Q: The target is the putative Se/S carrier protein-like domain-containing protein from Chloroflexota.

Target sequence: MKEFVLLVYTSSHAIGIEKKLKNLGVPCKLSSIPRNLSSDCGICVRFDEIGLKTVEDLVKTLPFDIQEIVALES

Starting binder sequence: GLSIREFMKKYLKKAKSDKEFLEAIKNADDKEYSNPYVFEKNGKYDLFFVDNGKLYIATAKSLDEFVKMVEEEPDEYSYDLETVKNI

Computed backbone of the complex, before any changes:
Amino acid sequence: MKEFVLLVYTSSHAIGIEKKLKNLGVPCKLSSIPRNLSSDCGICVRFDEIGLKTVEDLVKTLPFDIQEIVALES
Amino acid sequence: GLSIREFMKKYLKKAKSDKEFLEAIKNADDKEYSNPYVFEKNGKYDLFFVDNGKLYIATAKSLDEFVKMVEEEPDEYSYDLETVKNI
């Protein structure tokens, strides 16, 4: 299963997004930044490709910018 | 008691990094009105406090904006503290 990380600019953004996704029934978790990536924030939201459409749609509704959605290579 | 704004102004601590801000959340006590922190980043503020097992956390342009966000939409900006401690 292909996995993704949502990179954010602040910790509160990651925490808030994880809550919204869990309320929407999207399996996700807060995680540290994968070593091969760089981010302005020390945590990110990790989710799999089943959730990708929902995450992309949620991001469009947020009153703030996210940094990037990155596919993880395995 | 103090209002949220007065509480925050009186007890607010500044984190020096995103890492310190996260550690403050993980180490927060489950008390009434406790553990307020701010981390200034990119011209904005990441802020939190704890009240009765709830973490209130948001990014705002000012302390006054943060307080307004939490007072007007407390469910939107609250999170179960124990869930966050499990990162």
């Amino acid at each position: 299963m292909k996995e993704f990380v949502l990179l954010v600019y602040t910790s509160s953004h990651a925490i808030g997004i994880e809550k919204k996704l869990k309320n929407l029934g999207v399996p996700c978790k807060l995680s540290s930044i994968p070593r091969n990536l760089s981010s302005d924030c020390g945590i990110c939201v990790r989710f799999d490709e089943i959730g990708l459409k929902t995450v992309e749609d949620l991001v469009k509704t947020l009153p703030f910018d996210i940094q990037e959605i990155v596919a993880l290579e395995s | 008691g103090l209002s949220i704004r007065e509480f925050m102004k009186k007890y607010l601590k500044k984190a020096k990094s995103d890492k310190e801000f996260l550690e403050a959340i993980k180490n927060a006590d489950d008390k009434e009105y406790s553990n307020p922190y701010v981390f200034e980043k990119n011209g904005k503020y990441d802020l939190f406090f704890v009240d009765n097992g709830k973490l209130y956390i948001a990014t705002a342009k000012s302390l006054d904006e943060f307080v307004k966000m939490v007072e007007e939409e407390p469910d939107e900006y609250s999170y179960d503290l124990e869930t966050v401690k499990n990162i």

A: All structures and binding changes here are computational predictions, not measurements.

Q: The first trial is Y79E. Binder Y79, on strand 5, rests against target I15 and K19. What does glutamate do there?

A: It is predicted to be neutral, so the starting design remains the incumbent, the best so far. E79 reaches the same residues but sits near the target's negatively charged E18. Repulsion there may offset any attraction to K19.

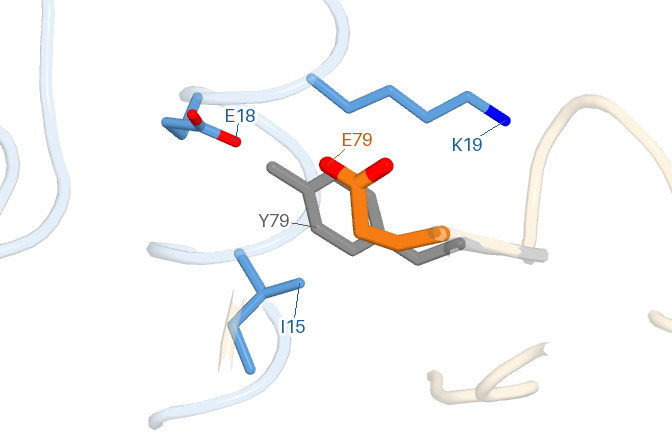
Y79E beside target I15, E18 and K19, with the old side chain gray, the new one orange and target residues blue. Here and below, any dashes link polar atoms that lie close in one sampled model; the discussion ignores those that don't recur across predictions.

Q: The binder's terminal I87 touches target L30. How does I87V fare?

A: Predicted affinity is about the same, and the mutation is not kept. Valine meets target L30 and S31, so a smaller hydrophobic side chain seems adequate in this design.

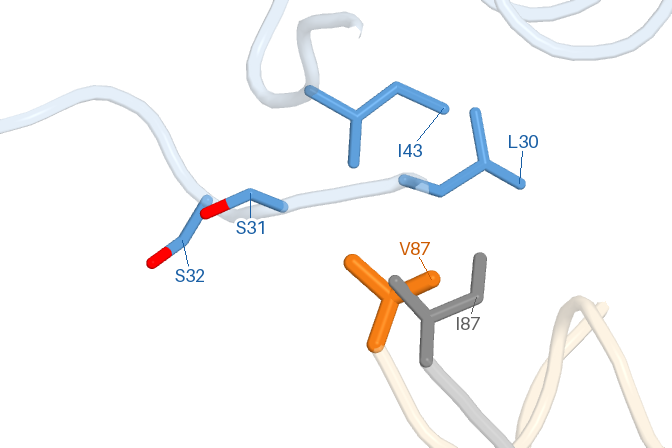
I87V with target L30, S31, S32 and I43.

Q: On binder strand 4, I57 lies against target S12 and I15. What about I57M?

A: It is predicted to bind better and becomes the incumbent. Methionine keeps both partners, and its flexible, unbranched chain may fit this target helix more comfortably. Elsewhere, binder I87 gains contact with target I15, while binder D18 and L22 lose target G42 and binder T59 loses a backbone hydrogen bond to target S12.

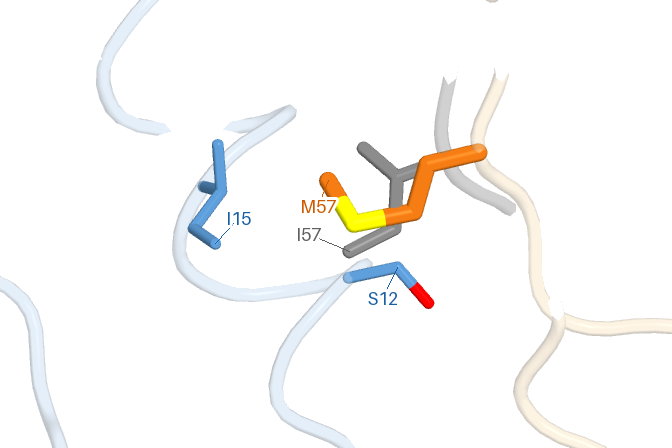
I57M with target S12 and I15.

Q: Next is T59Q+V84A+I87M. Binder T59 hydrogen bonds to target T10 and H13, V84 touches target I15, and I87 touches target I15 and L30. What happens?

A: The combination is strongly disfavored by the calculation and is dropped. The binder sits differently: Q59 bonds to the backbone of target S12 and leans on I15 and G16, A84 has no lasting partner, and M87 moves to target S31, S32 and I43. The original fit appears disrupted, but no single mutation can be blamed.

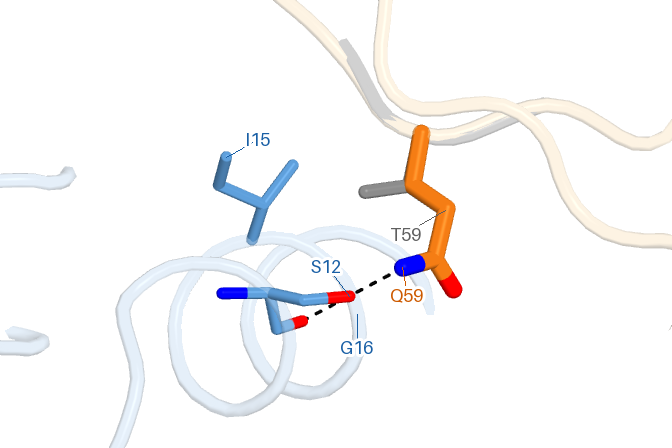
T59Q with target S12, I15 and G16, the old binder overlaid on the new pose.

Q: Binder K44, on strand 3, has no consistent target contact. Does K44M matter?

A: It is predicted to be neutral, so the incumbent stands. Methionine reaches target Y9, but an added contact need not improve predicted binding.

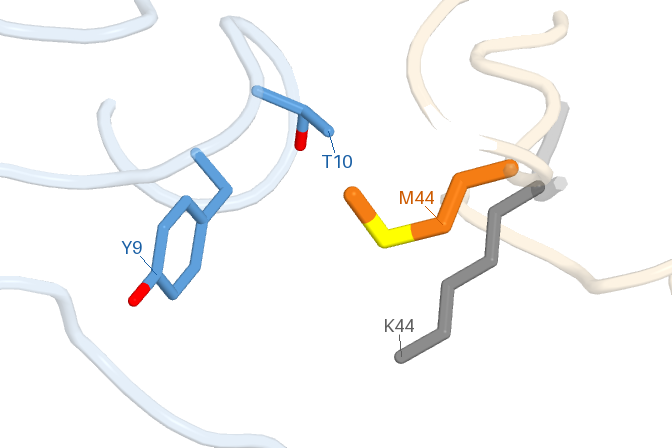
K44M with target Y9 and T10.

Q: What about T59E, replacing the binder threonine that touches and hydrogen bonds to target T10 and H13?

A: Predicted affinity is lower, and threonine stays. E59 bonds to target H13 and, through its backbone, S12, but loses T10. Among other shifts, binder I87 loses target I15. A short hydroxyl side chain probably suits this polar patch better than a longer, charged one.

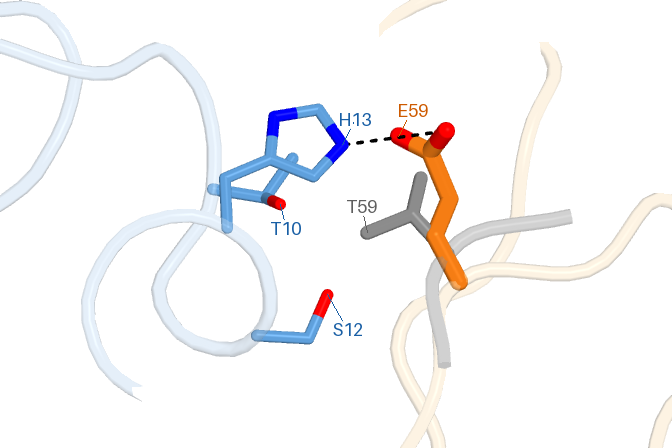
T59E with target T10, S12 and H13.

Q: K14E+K44M+K61P replaces binder lysines on strand 1, on strand 3 and in a loop, none in regular contact with the target. What is the result?

A: The set is predicted to stabilize the complex, and all three join I57M in the incumbent. M44 now lies against target P63, a reasonable nonpolar partner, while E14 and P61 stay out of regular contact. K44M alone is predicted to be neutral, so the gain seems to need at least one of the others, though the contacts do not show why.

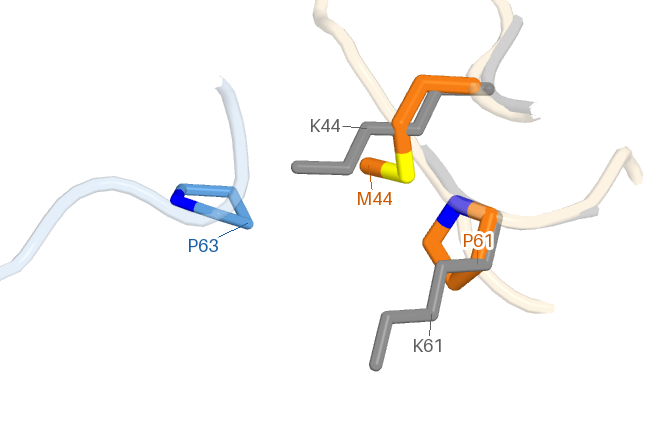
K44M and K61P with target P63, the old binder overlaid on the new pose.

Q: Binder L22 touches target S11, F39 touches target T10, and V84 now only grazes target I15. How does L22S+F39Y+V84M do?

A: It is predicted to bind far worse and is discarded. M84 settles against target I15, but S22 hardly reaches S11 and Y39 loses T10. Poorer packing around those target residues is a plausible cause, though the three effects are not separated.

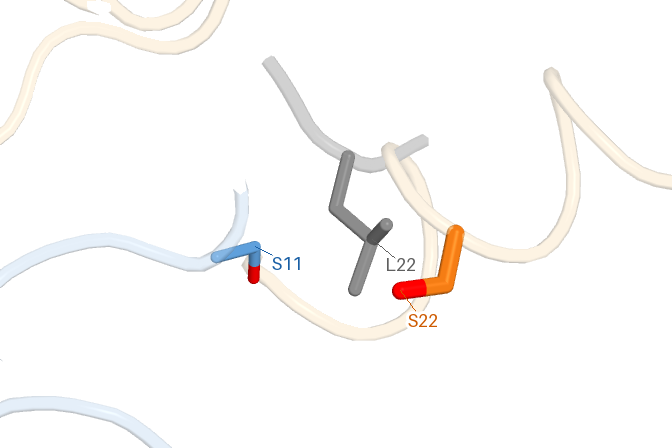
L22S with target S11.

Q: And F39S alone, at the binder's strand 2 position that covers target T10?

A: It is predicted to be deleterious, so F39 remains. Serine makes no lasting target contact, and binder D75 loses its backbone bond to target K19, although hydrogen bonds appear elsewhere. The phenyl ring likely supplies packing against threonine that serine is too small to provide.

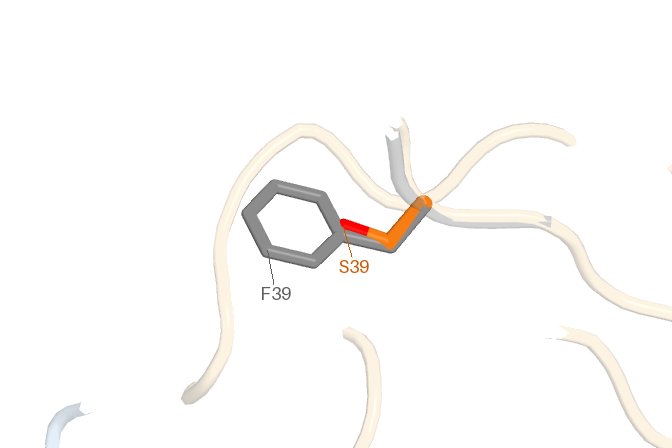
F39S, with the old binder overlaid on the new pose and no target residue near enough to draw.

Q: F21, on binder helix 2, only brushes target S12. What does F21I do?

A: Predicted affinity is much lower, and the incumbent holds. I21 has no stable target contact, although binder T59 gains hydrogen bonds to target S12. These changes do not explain so large a loss. Perhaps the ring supports the binder's own structure.

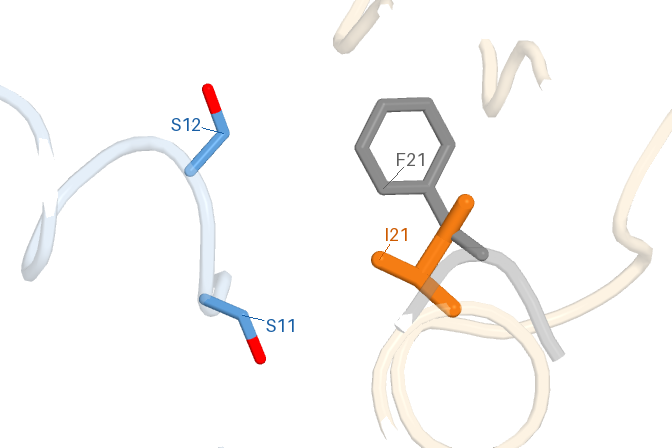
F21I with target S11 and S12.

Q: Now D18E+K41H+E76D. Binder D18 lies against target T10 and S11, hydrogen bonding to the latter's side chain and backbone. K41 touches target Y9, and the backbone of E76 bonds to target K19. What is predicted?

A: The trio is predicted to destabilize the complex and is not adopted. Binder E18 keeps those contacts and adds target C41, and H41 adds target T10, but D76 only skims K19. The lost backbone bond might outweigh the additions, though any of the mutations could be responsible.

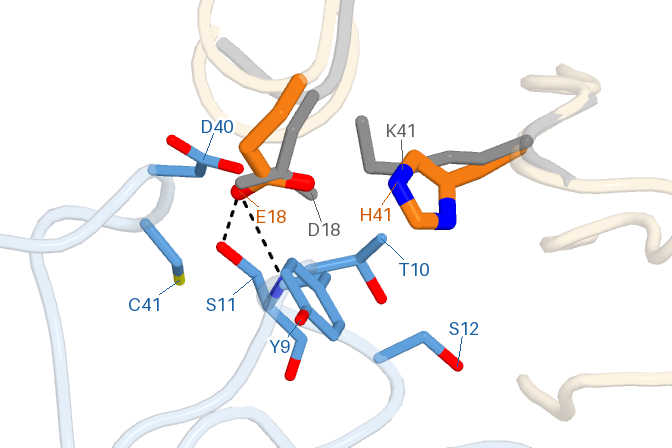
D18E and K41H with target Y9, T10, S11, S12, D40 and C41.

Q: What about F21I+M57A+A58G? Binder F21 and A58 lightly touch target S12, while M57 rests on target S12 and I15.

A: It is disfavored by the calculation and set aside. I21 lacks a regular partner, A57 loses target I15, and both A57 and G58 only graze S12. Binder F48 gains packing with S12 as D46 loses it. Removing bulk probably loosens the fit, but it is unclear why the loss is smaller than for F21I alone.

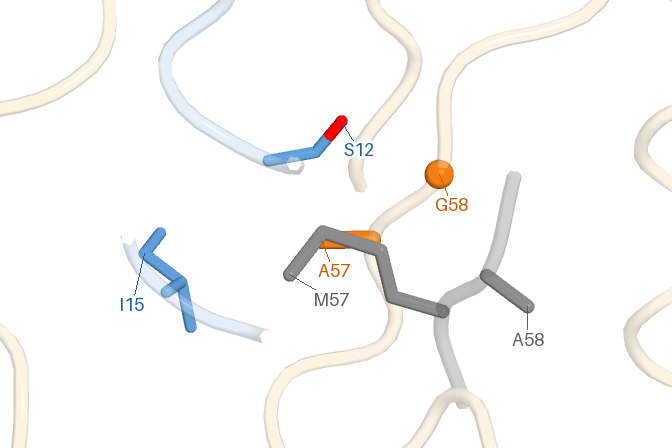
M57A and A58G with target S12 and I15.

Q: Binder M44 touches target P63, D46 bonds to target T10 and lies against S12, and I87 meets target I15 and L30. How does M44V+D46Y+I87Y fare?

A: It is predicted to bind much worse, leaving the incumbent unchanged. The binder cannot be placed reliably, so its new contacts are unknown. Tyrosine may be too bulky at either position, but that is conjecture.

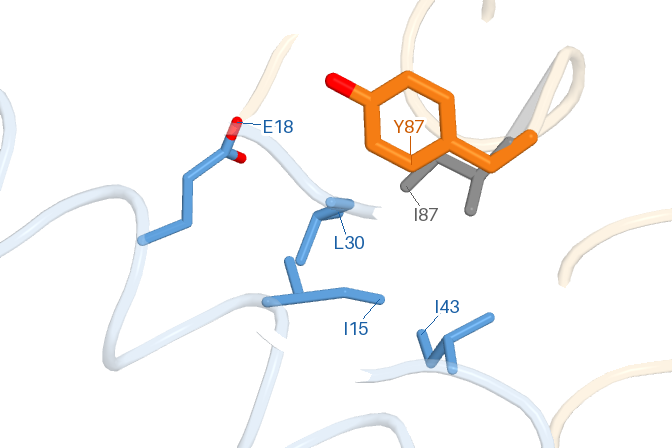
I87Y with target I15, E18, L30 and I43, the variant overlaid on the earlier design's pose.

Q: I87V comes up again, now with binder I87 touching both target I15 and L30. What happens here?

A: It is predicted to be deleterious, so isoleucine stays. Valine keeps L30 but loses I15. In the starting design, isoleucine has no I15 contact to lose, which may explain why the same mutation is predicted to be neutral there.

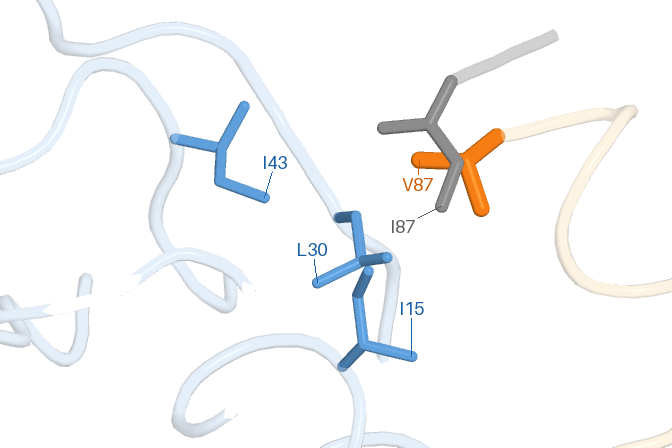
I87V with target I15, L30 and I43.

Q: Next is M57A+T59E+E73D. Binder M57 contacts target S12 and I15, T59 now sits against target H13 and F64, and loop residue E73 has no regular partner. What is the outcome?

A: Predicted affinity is far lower, and none is kept. A57 loses I15 and scarcely reaches S12, E59 bonds to H13 but loses F64, and D73 still lacks a partner. Lost packing along binder strand 4 is a likely cause, consistent with the earlier trials containing M57A or T59E.

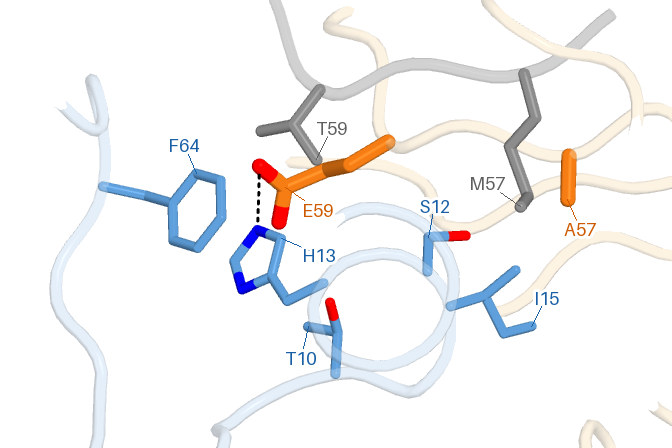
T59E and M57A with target T10, S12, H13, I15 and F64.

Q: L22, on binder helix 2, rests against target S11. What does L22M do?

A: It is predicted to be beneficial and enters the incumbent. Methionine keeps S11 and also reaches target I15. Its longer chain probably helps cover that hydrophobic side chain, alongside binder M57, Y79 and I87.

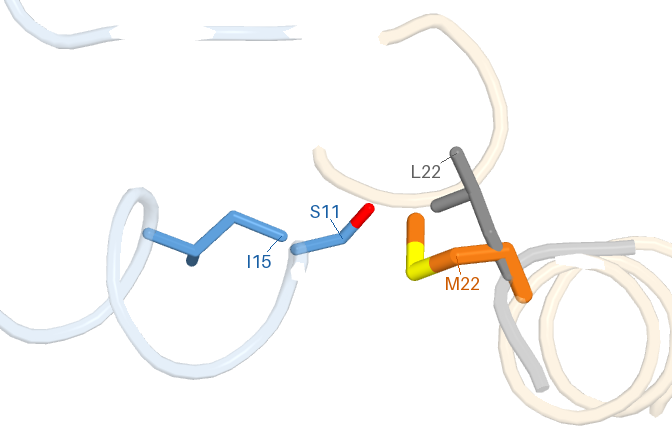
L22M with target S11 and I15.

Q: Which design is best overall?

A: The one carrying K14E+L22M+K44M+I57M+K61P. It is predicted to bind far better than the start, and its interface is modelled with confidence.

Final binder sequence: GLSIREFMKKYLKEAKSDKEFMEAIKNADDKEYSNPYVFEKNGMYDLFFVDNGKLYMATAPSLDEFVKMVEEEPDEYSYDLETVKNI

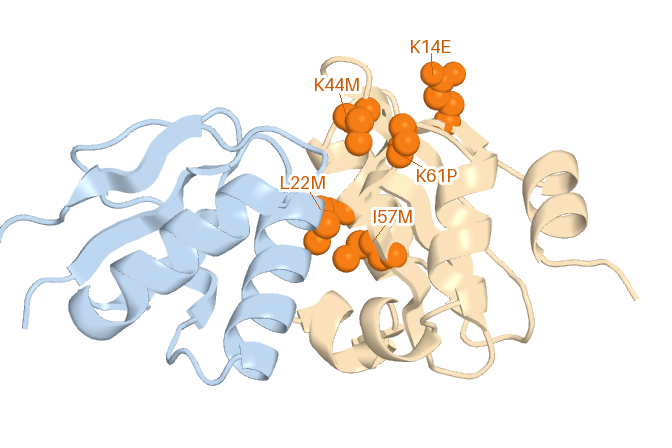
The whole final complex, with the target pale blue, the binder pale orange and side chains that differ from the start as orange spheres.

Q: What does this target want from a binder?

A: The predictions favor hydrophobic side chains long enough to reach target I15: methionine at binder positions 22 and 57, each supported by a single mutation, and isoleucine at 87, which also meets target L30. Binder Y79 joins that patch, though glutamate is tolerated there in the starting design.

Along target Y9 to H13, they favor compact polar residues, with binder D18 and D46 making hydrogen bonds and T59 fitting against target H13 and F64. The aspartates are only changed in combinations, so their case is less certain. Phenylalanine is preferred at binder 39, against target T10, and at 21, despite little direct contact.

Around these, binder M44 meets target P63, binder K41 and E76 form salt bridges with target D40 and K20 respectively, and the backbones of binder D75, E76 and S78 hold target K19.

The predictions argue against replacing those phenylalanines with smaller residues, putting glutamate at binder 59, or shortening the side chains that reach target I15 from positions 57 and 87.